Changing a minibinder against a Rieske-type ferredoxin subunit

The target is the ferredoxin subunit of nitrite reductase and ring-hydroxylating dioxygenase from Pseudonocardiaceae.

Target sequence: MRRGSVVVRQIGPDEILVETPERRVIAASECPHRKGRMRFGRVDPKRMSITCPLHYSTFDLLTGQQLSGPPCGPLRVSVAEHESPR

Starting binder: SNRELLRLFQRVADAFIREMRRGRSALYAADEDKERLMDFAESFPDDSPVARALIVFFRAIVEYGQKRTPEALREFRRIVREIERVLREAAQ

Modelled complex:
Amino acid sequence: MRRGSVVVRQIGPDEILVETPERRVIAASECPHRKGRMRFGRVDPKRMSITCPLHYSTFDLLTGQQLSGPPCGPLRVSVAEHESPR
Amino acid sequence: SNRELLRLFQRVADAFIREMRRGRSALYAADEDKERLMDFAESFPDDSPVARALIVFFRAIVEYGQKRTPEALREFRRIVREIERVLREAAQ
Repeated sequence: MRRGSVVVRQIGPDEILVETPERRVIAASECPHRKGRMRFGRVDPKRMSITCPLHYSTFDLLTGQQLSGPPCGPLRVSVAEHESPR
Repeated sequence: SNRELLRLFQRVADAFIREMRRGRSALYAADEDKERLMDFAESFPDDSPVARALIVFFRAIVEYGQKRTPEALREFRRIVREIERVLREAAQ
């Protein structure tokens, strides 16, 4: 599998970086549902979504809006342009 | 301790396997222990063997934890065995 297809990395106490070939997104580390840590979330790069493994709350990484799972507030996200090669 | 981590992992994995074997969603299996396991895992840097293993585990419960097929159970058990090997090494 390719090393650059999806990267999820903690970059601060409250933030993770999600990199796909097309996008870079900075997201809150804490799931808004019940304190899950998004560092452990599963990213679907085709949908650009991330799922918290505690109760399967799934969020759109581009908007922060919840897509499925137990209702909760949105995930805080900040979308950056993918300008630098890695 | 790393032995506490191993025992906690085993409890969570066994609970998931038990629900999956019964043909049930494992969504709420070991809810409290899963939270504790994640807290434990948080203390390791991303590139440590323990953190990498637990990242794989948590992604596997998303991938397989609501499936109800023998194939999903077989794959989940395979992943659990490999992770357990990593955690046993860390506990030595």

All structures and outcomes here are model predictions, and experiments might show something different.

The first trial, A41→L, is predicted to bind much worse than the start. Alanine in the binder's second helix rests against target F40. Leucine still touches that ring, but binder K34 and E42 each lose a hydrogen bond to the target backbone, suggesting that the extra bulk nudges the helix out of place.

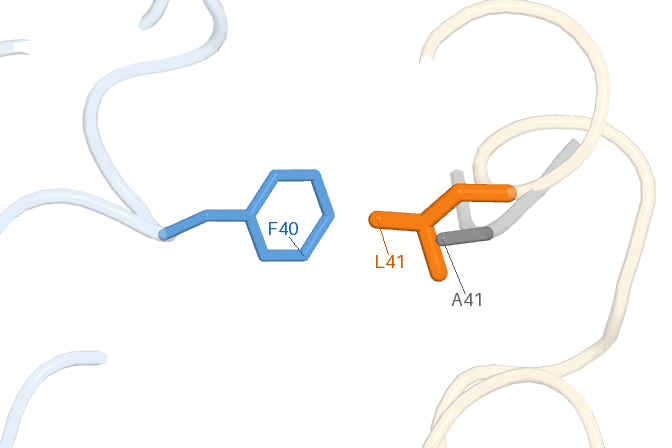
A41→L beside target F40, with the old side chain gray, the new one orange and the target blue. In every panel, a dashed line is a polar contact in that particular model; the text goes by what most predictions agree on, which may be fewer bonds.

A41→D + I61→F comes out far behind in the prediction. The aspartate adds a salt bridge to target R39, and the phenylalanine adds contact with target P53 and Y56. However, binder K34, E42 and F44 lose hydrogen bonds involving the backbone. Attractive new contacts may come at the cost of existing ones, though either change could be responsible.

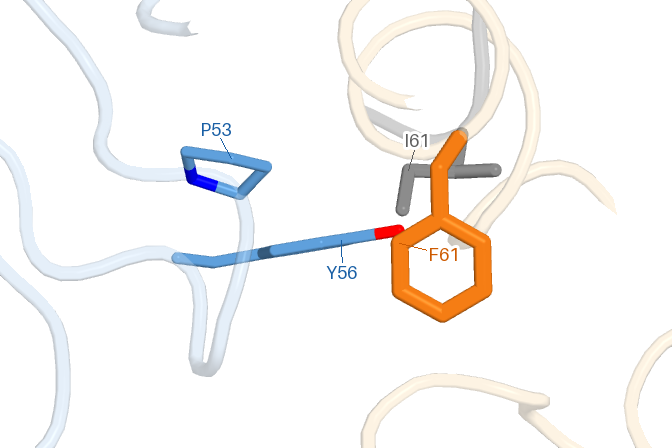
I61→F with target P53 and Y56.

With A41→W, the design is expected to be a far weaker binder. No reliable bound arrangement emerges, so there are no new contacts to inspect. Tryptophan is probably too large for the space alanine occupies against target F40.

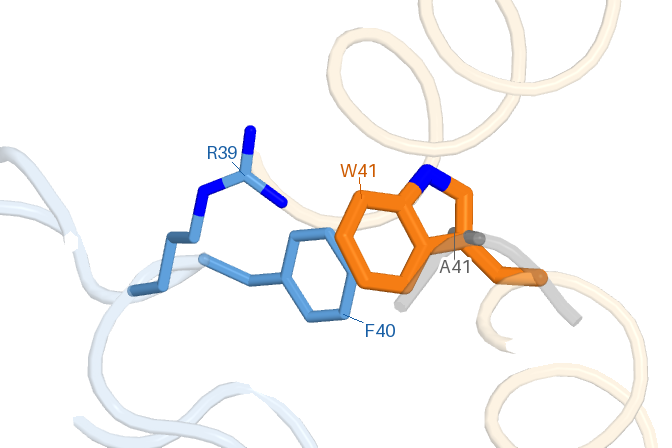
A41→W with target R39 and F40.

A26→P + I61→L is predicted to be harmless but brings no gain, so the start remains the running best. The proline, in a binder loop, only grazes target Y56. Leucine keeps isoleucine's hydrogen bond to Y56, which makes sense because that bond uses the binder's backbone.

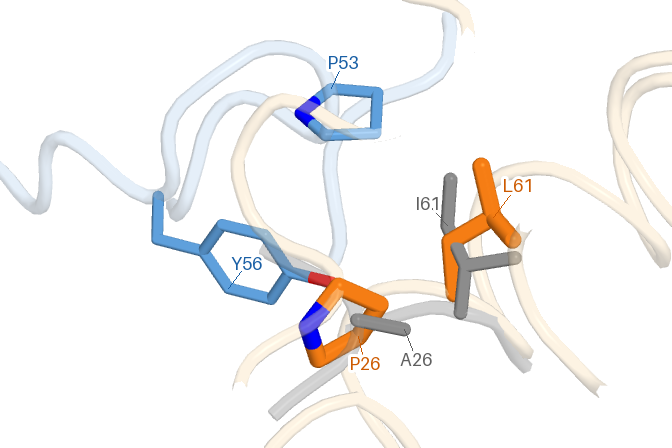
A26→P + I61→L with target P53 and Y56.

F16→V is predicted to bind better and becomes the running best. The phenylalanine, in the binder's first helix, only brushes target Y56, and valine makes no lasting target contact. Binder E42 and F44 also lose backbone hydrogen bonds to target R39. The contacts do not explain the gain, which might arise from how the binder's helices settle together.

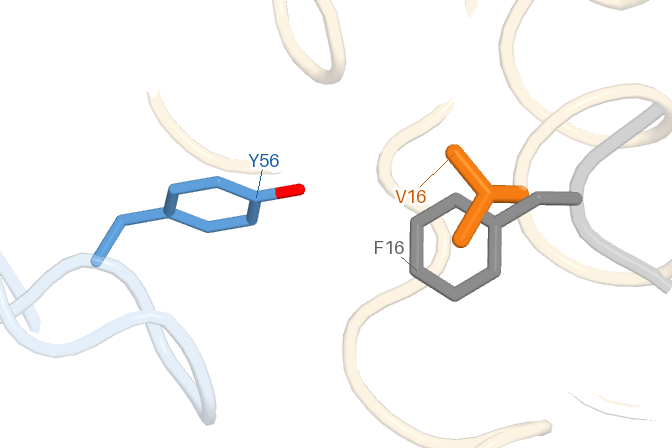
F16→V with target Y56.

The prediction puts A29→V far behind the running best. Neither side chain at this binder loop position has a steady hold on the target, yet binder K34 and M38 both lose contact with target P53. Any effect on this design is presumably indirect.

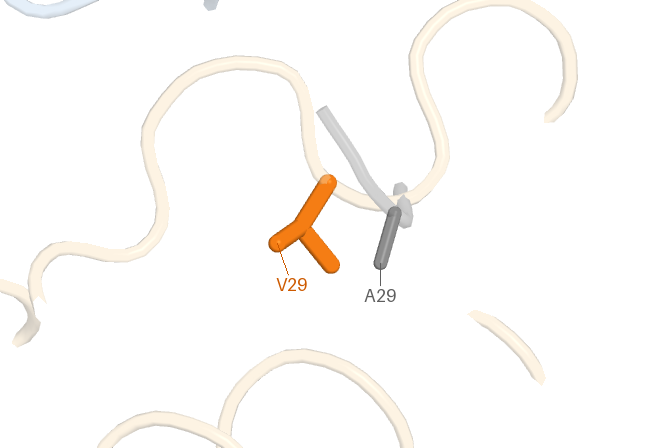
A29→V, with no target residue near enough to draw.

M38→L + D46→F is predicted to destabilize the complex severely. Binder M38 lies against target R37, F40, P53 and L54, and the shorter, branched leucine misses P53. In a binder loop, phenylalanine replaces the aspartate's salt bridge to target R39 with uncharged contact. Both losses are plausible causes, and this trial cannot separate them.

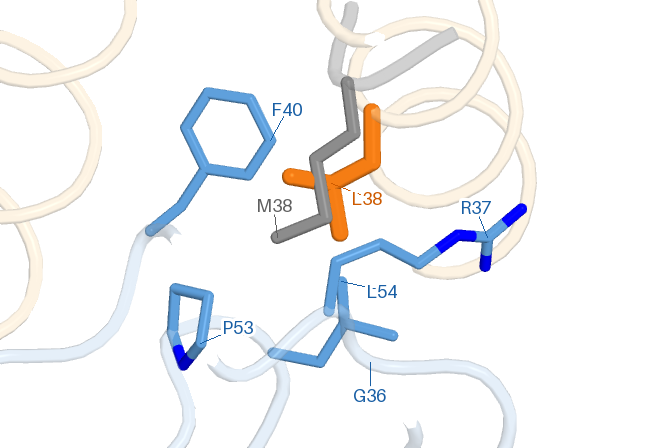
M38→L with target R37, F40, P53 and L54.

R59→D is expected to make a much weaker binder. From the binder's third helix, arginine lies along target R42 and hydrogen bonds to the backbone of target R39 and G41. Aspartate forms a salt bridge with R42, but it is short and cannot donate those hydrogen bonds. Reaching the backbone appears to matter more here than pairing opposite charges.

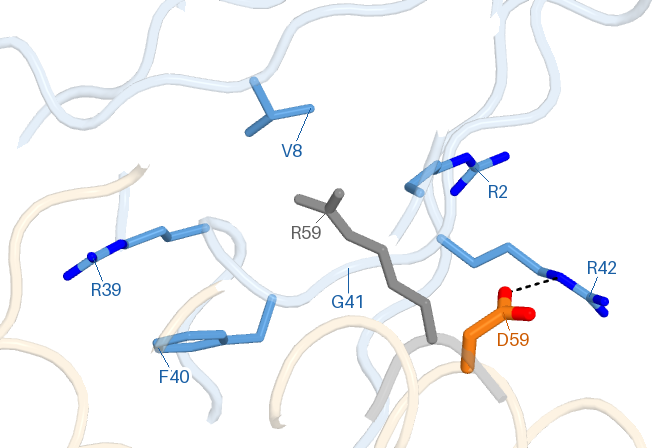
R59→D with target R39, G41 and R42.

E19→D + I55→R comes out ahead in the prediction, and both changes join F16→V in the running best. Binder position 19 has no steady target contact before or after. At position 55, arginine preserves isoleucine's contact with target F40, as its long hydrocarbon stem allows, but brings a positive charge near target R39. These contacts offer no clear reason for the gain, and neither change can be credited alone.

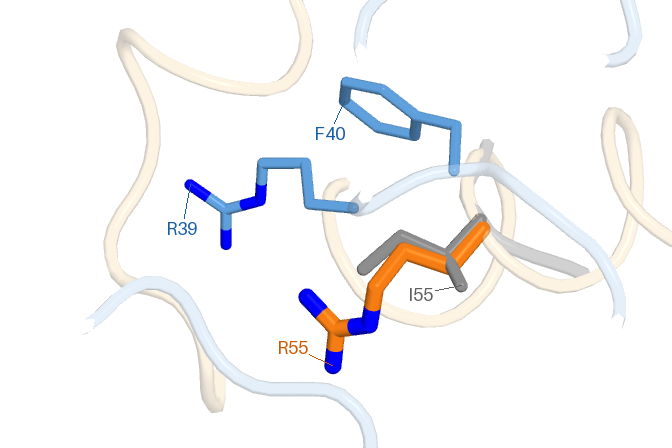
I55→R with target R39 and F40.

K34→R + M38→L is predicted to be very harmful. The binder's new arginine retains lysine's hydrogen bonds to the backbone of target P53 and L54. Leucine gains target P53 but gives up R37, while binder Y28 and E35 also lose contacts. Both trials containing M38→L fare badly, which casts suspicion on it without isolating it.

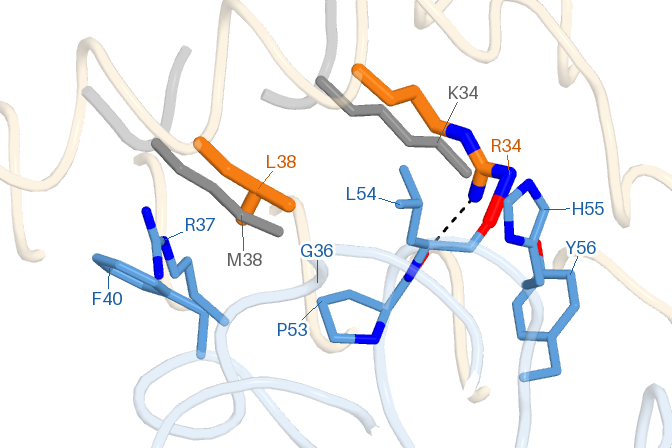
K34→R + M38→L with target R37, F40, P53 and L54.

S25→N is predicted to bind worse. Neither serine nor asparagine at this binder loop position makes steady contact with the target, so the contacts leave the result unexplained.

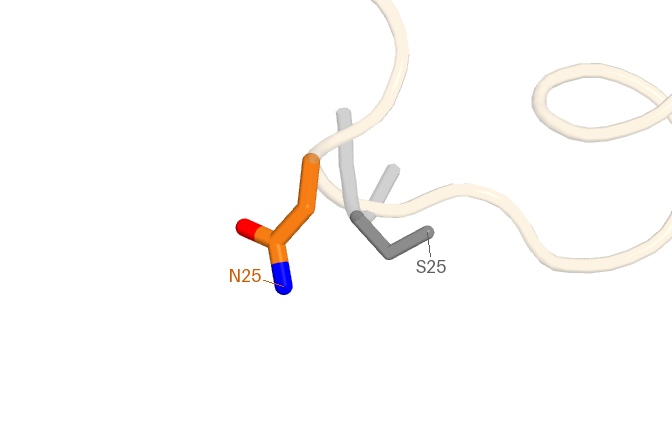
S25→N, with no target residue within drawing distance.

With D31→A, the design falls behind in the prediction. The aspartate, in the binder's second helix, touches target H55 and hydrogen bonds to it. Alanine keeps the touch but has no polar group to form the bond. That loss probably outweighs the contacts binder E35 and M38 gain with target L54 and P53.

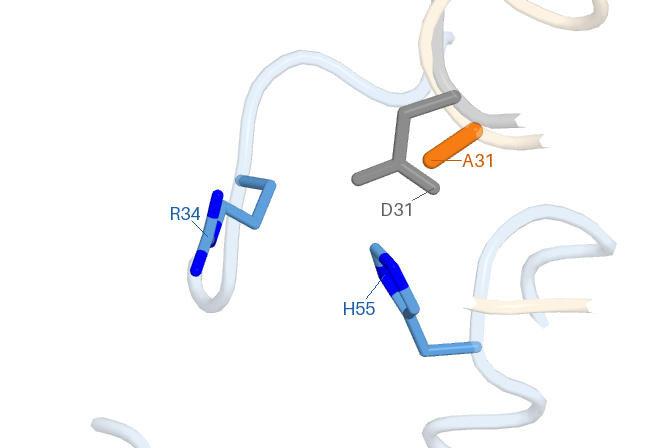
D31→A with target R34 and H55.

V62→L is predicted to destabilize the complex greatly. Valine in the binder's third helix fits against target R42, T51 and P53. Leucine keeps R42 but trades the other two for Y56, and binder L27, Y28 and K34 also form new contacts with Y56. The rearrangement suggests that one extra carbon is more than this site comfortably holds.

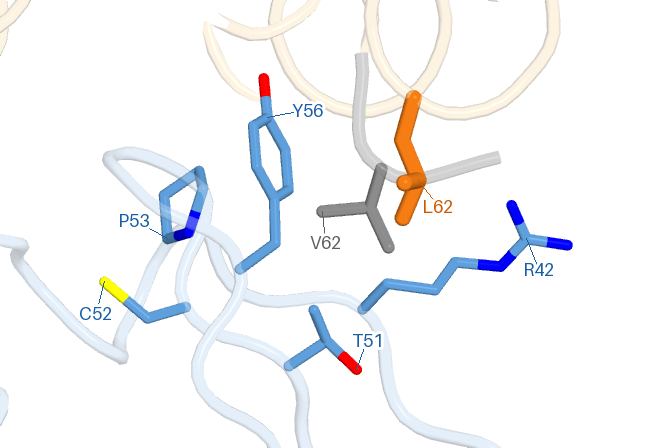
V62→L with target R42, T51, P53 and Y56.

M38→R + R59→I is expected to yield a far weaker binder, and the model cannot place it on the target with confidence. One change puts a charge where methionine meets target F40 and L54, close to positive R37. The other removes the side chain that hydrogen bonds to the target backbone at R39 and G41. Either could plausibly disrupt the interface.

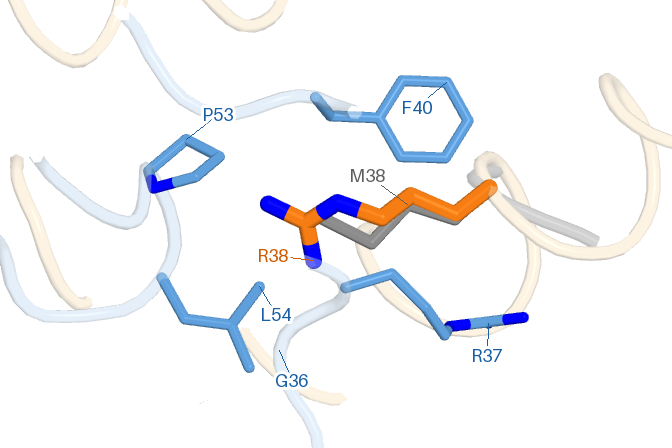
M38→R, laid onto the earlier design's pose, with target R37, F40 and L54.

A29→V, tried again, is predicted to be helpful and enters the running best. Valine still has no steady target contact, and nearby binder L27 loses touch with target H55 and Y56, so the contacts do not account for the gain. The design differs from the earlier attempt only by E19→D + I55→R. The reversal may reflect that context or variability in the prediction, and it cautions against judging a change from a single trial.

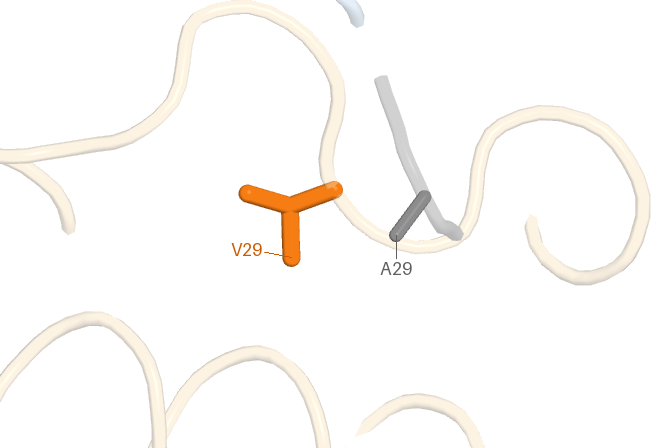
A29→V, with the old binder laid onto the new pose and no target residue close enough to draw.

A41→I is predicted to bind worse than the running best. Like alanine, isoleucine touches target F40, but binder R59 loses its hydrogen bonds to the target backbone at R39 and G41. Every larger residue tried at binder position 41 has fared worse, consistent with a gap that suits only a small side chain.

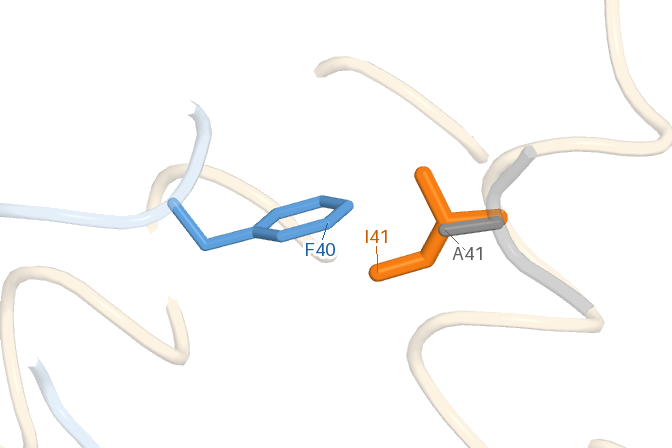
A41→I with target F40.

For E42→D, the model expects a weaker binder. Both acids, on the binder's second helix, form salt bridges with target R37 and R39, but only glutamate also nestles against R39 and F40. Since the charge is unchanged, glutamate's extra methylene likely provides useful reach and surface contact.

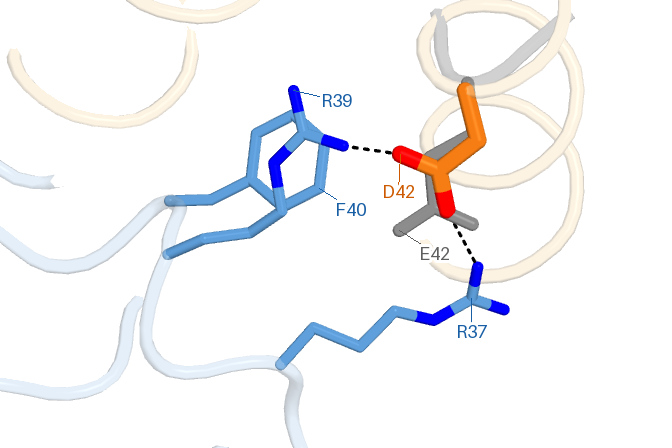
E42→D with target R37, R39 and F40.

D31→R comes out far behind in the prediction. Arginine still touches target H55, but it loses the aspartate's hydrogen bond and sets a positive charge beside target R34. Repulsion added to the missing bond could explain why the penalty is larger than with alanine.

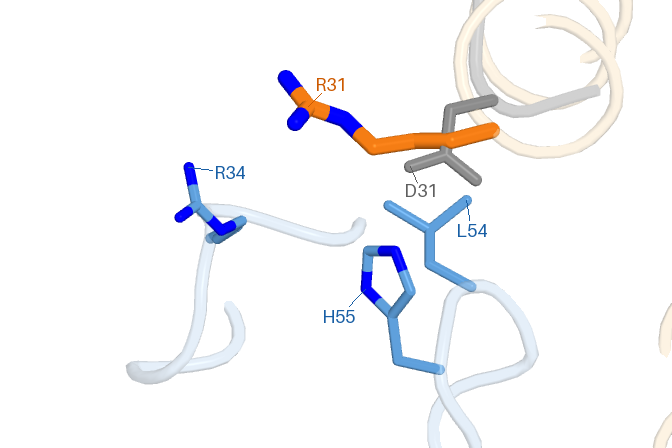
D31→R with target R34, L54 and H55.

The overall best design carries F16→V + E19→D + I55→R + A29→V. It is predicted to bind much better than the start, with a confidently modelled interface.

Final binder: SNRELLRLFQRVADAVIRDMRRGRSALYVADEDKERLMDFAESFPDDSPVARALRVFFRAIVEYGQKRTPEALREFRRIVREIERVLREAAQ

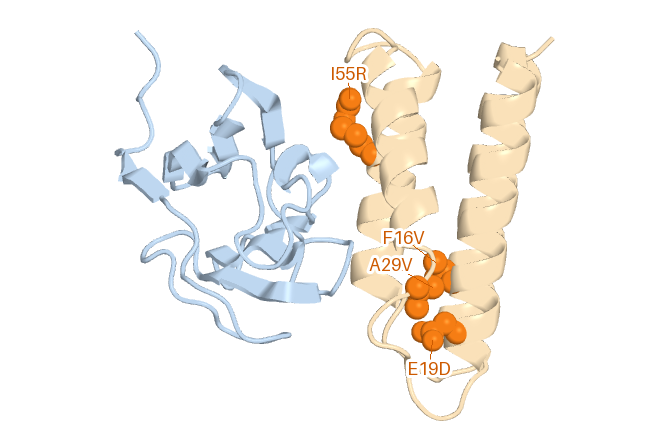
The whole final complex, with the target pale blue, the binder pale orange and side chains that differ from the start as orange spheres.

The predictions favor a binder that fits closely around target F40 and P53. Binder M38, A41, F58 and R55 surround F40, while F58 and V62 cover P53. Position 41 does best small, and position 62 prefers valine to leucine. Flexible methionine is the safer choice at 38, although its replacements were only tried alongside other changes.

Around this nonpolar patch, the predictions favor acids facing the target's arginines: binder D39 and E42 for R37, E42 and D46 for R39, and E63 for R42, with the longer glutamate preferred at 42. They also favor specific hydrogen bonds, from binder D31 to target H55 and from the long, basic K34 and R59 to the target backbone. Binder Y28 adds contact with H55, and I61 and Q66 with Y56.

The changes to avoid, on these predictions, are added bulk at binder positions 41 and 62, a positive charge at 31, and a salt bridge gained at the expense of R59's hydrogen bonds. Three of the four retained changes have no steady target contact, so positions outside the interface are also worth exploring while these central side chains stay in place.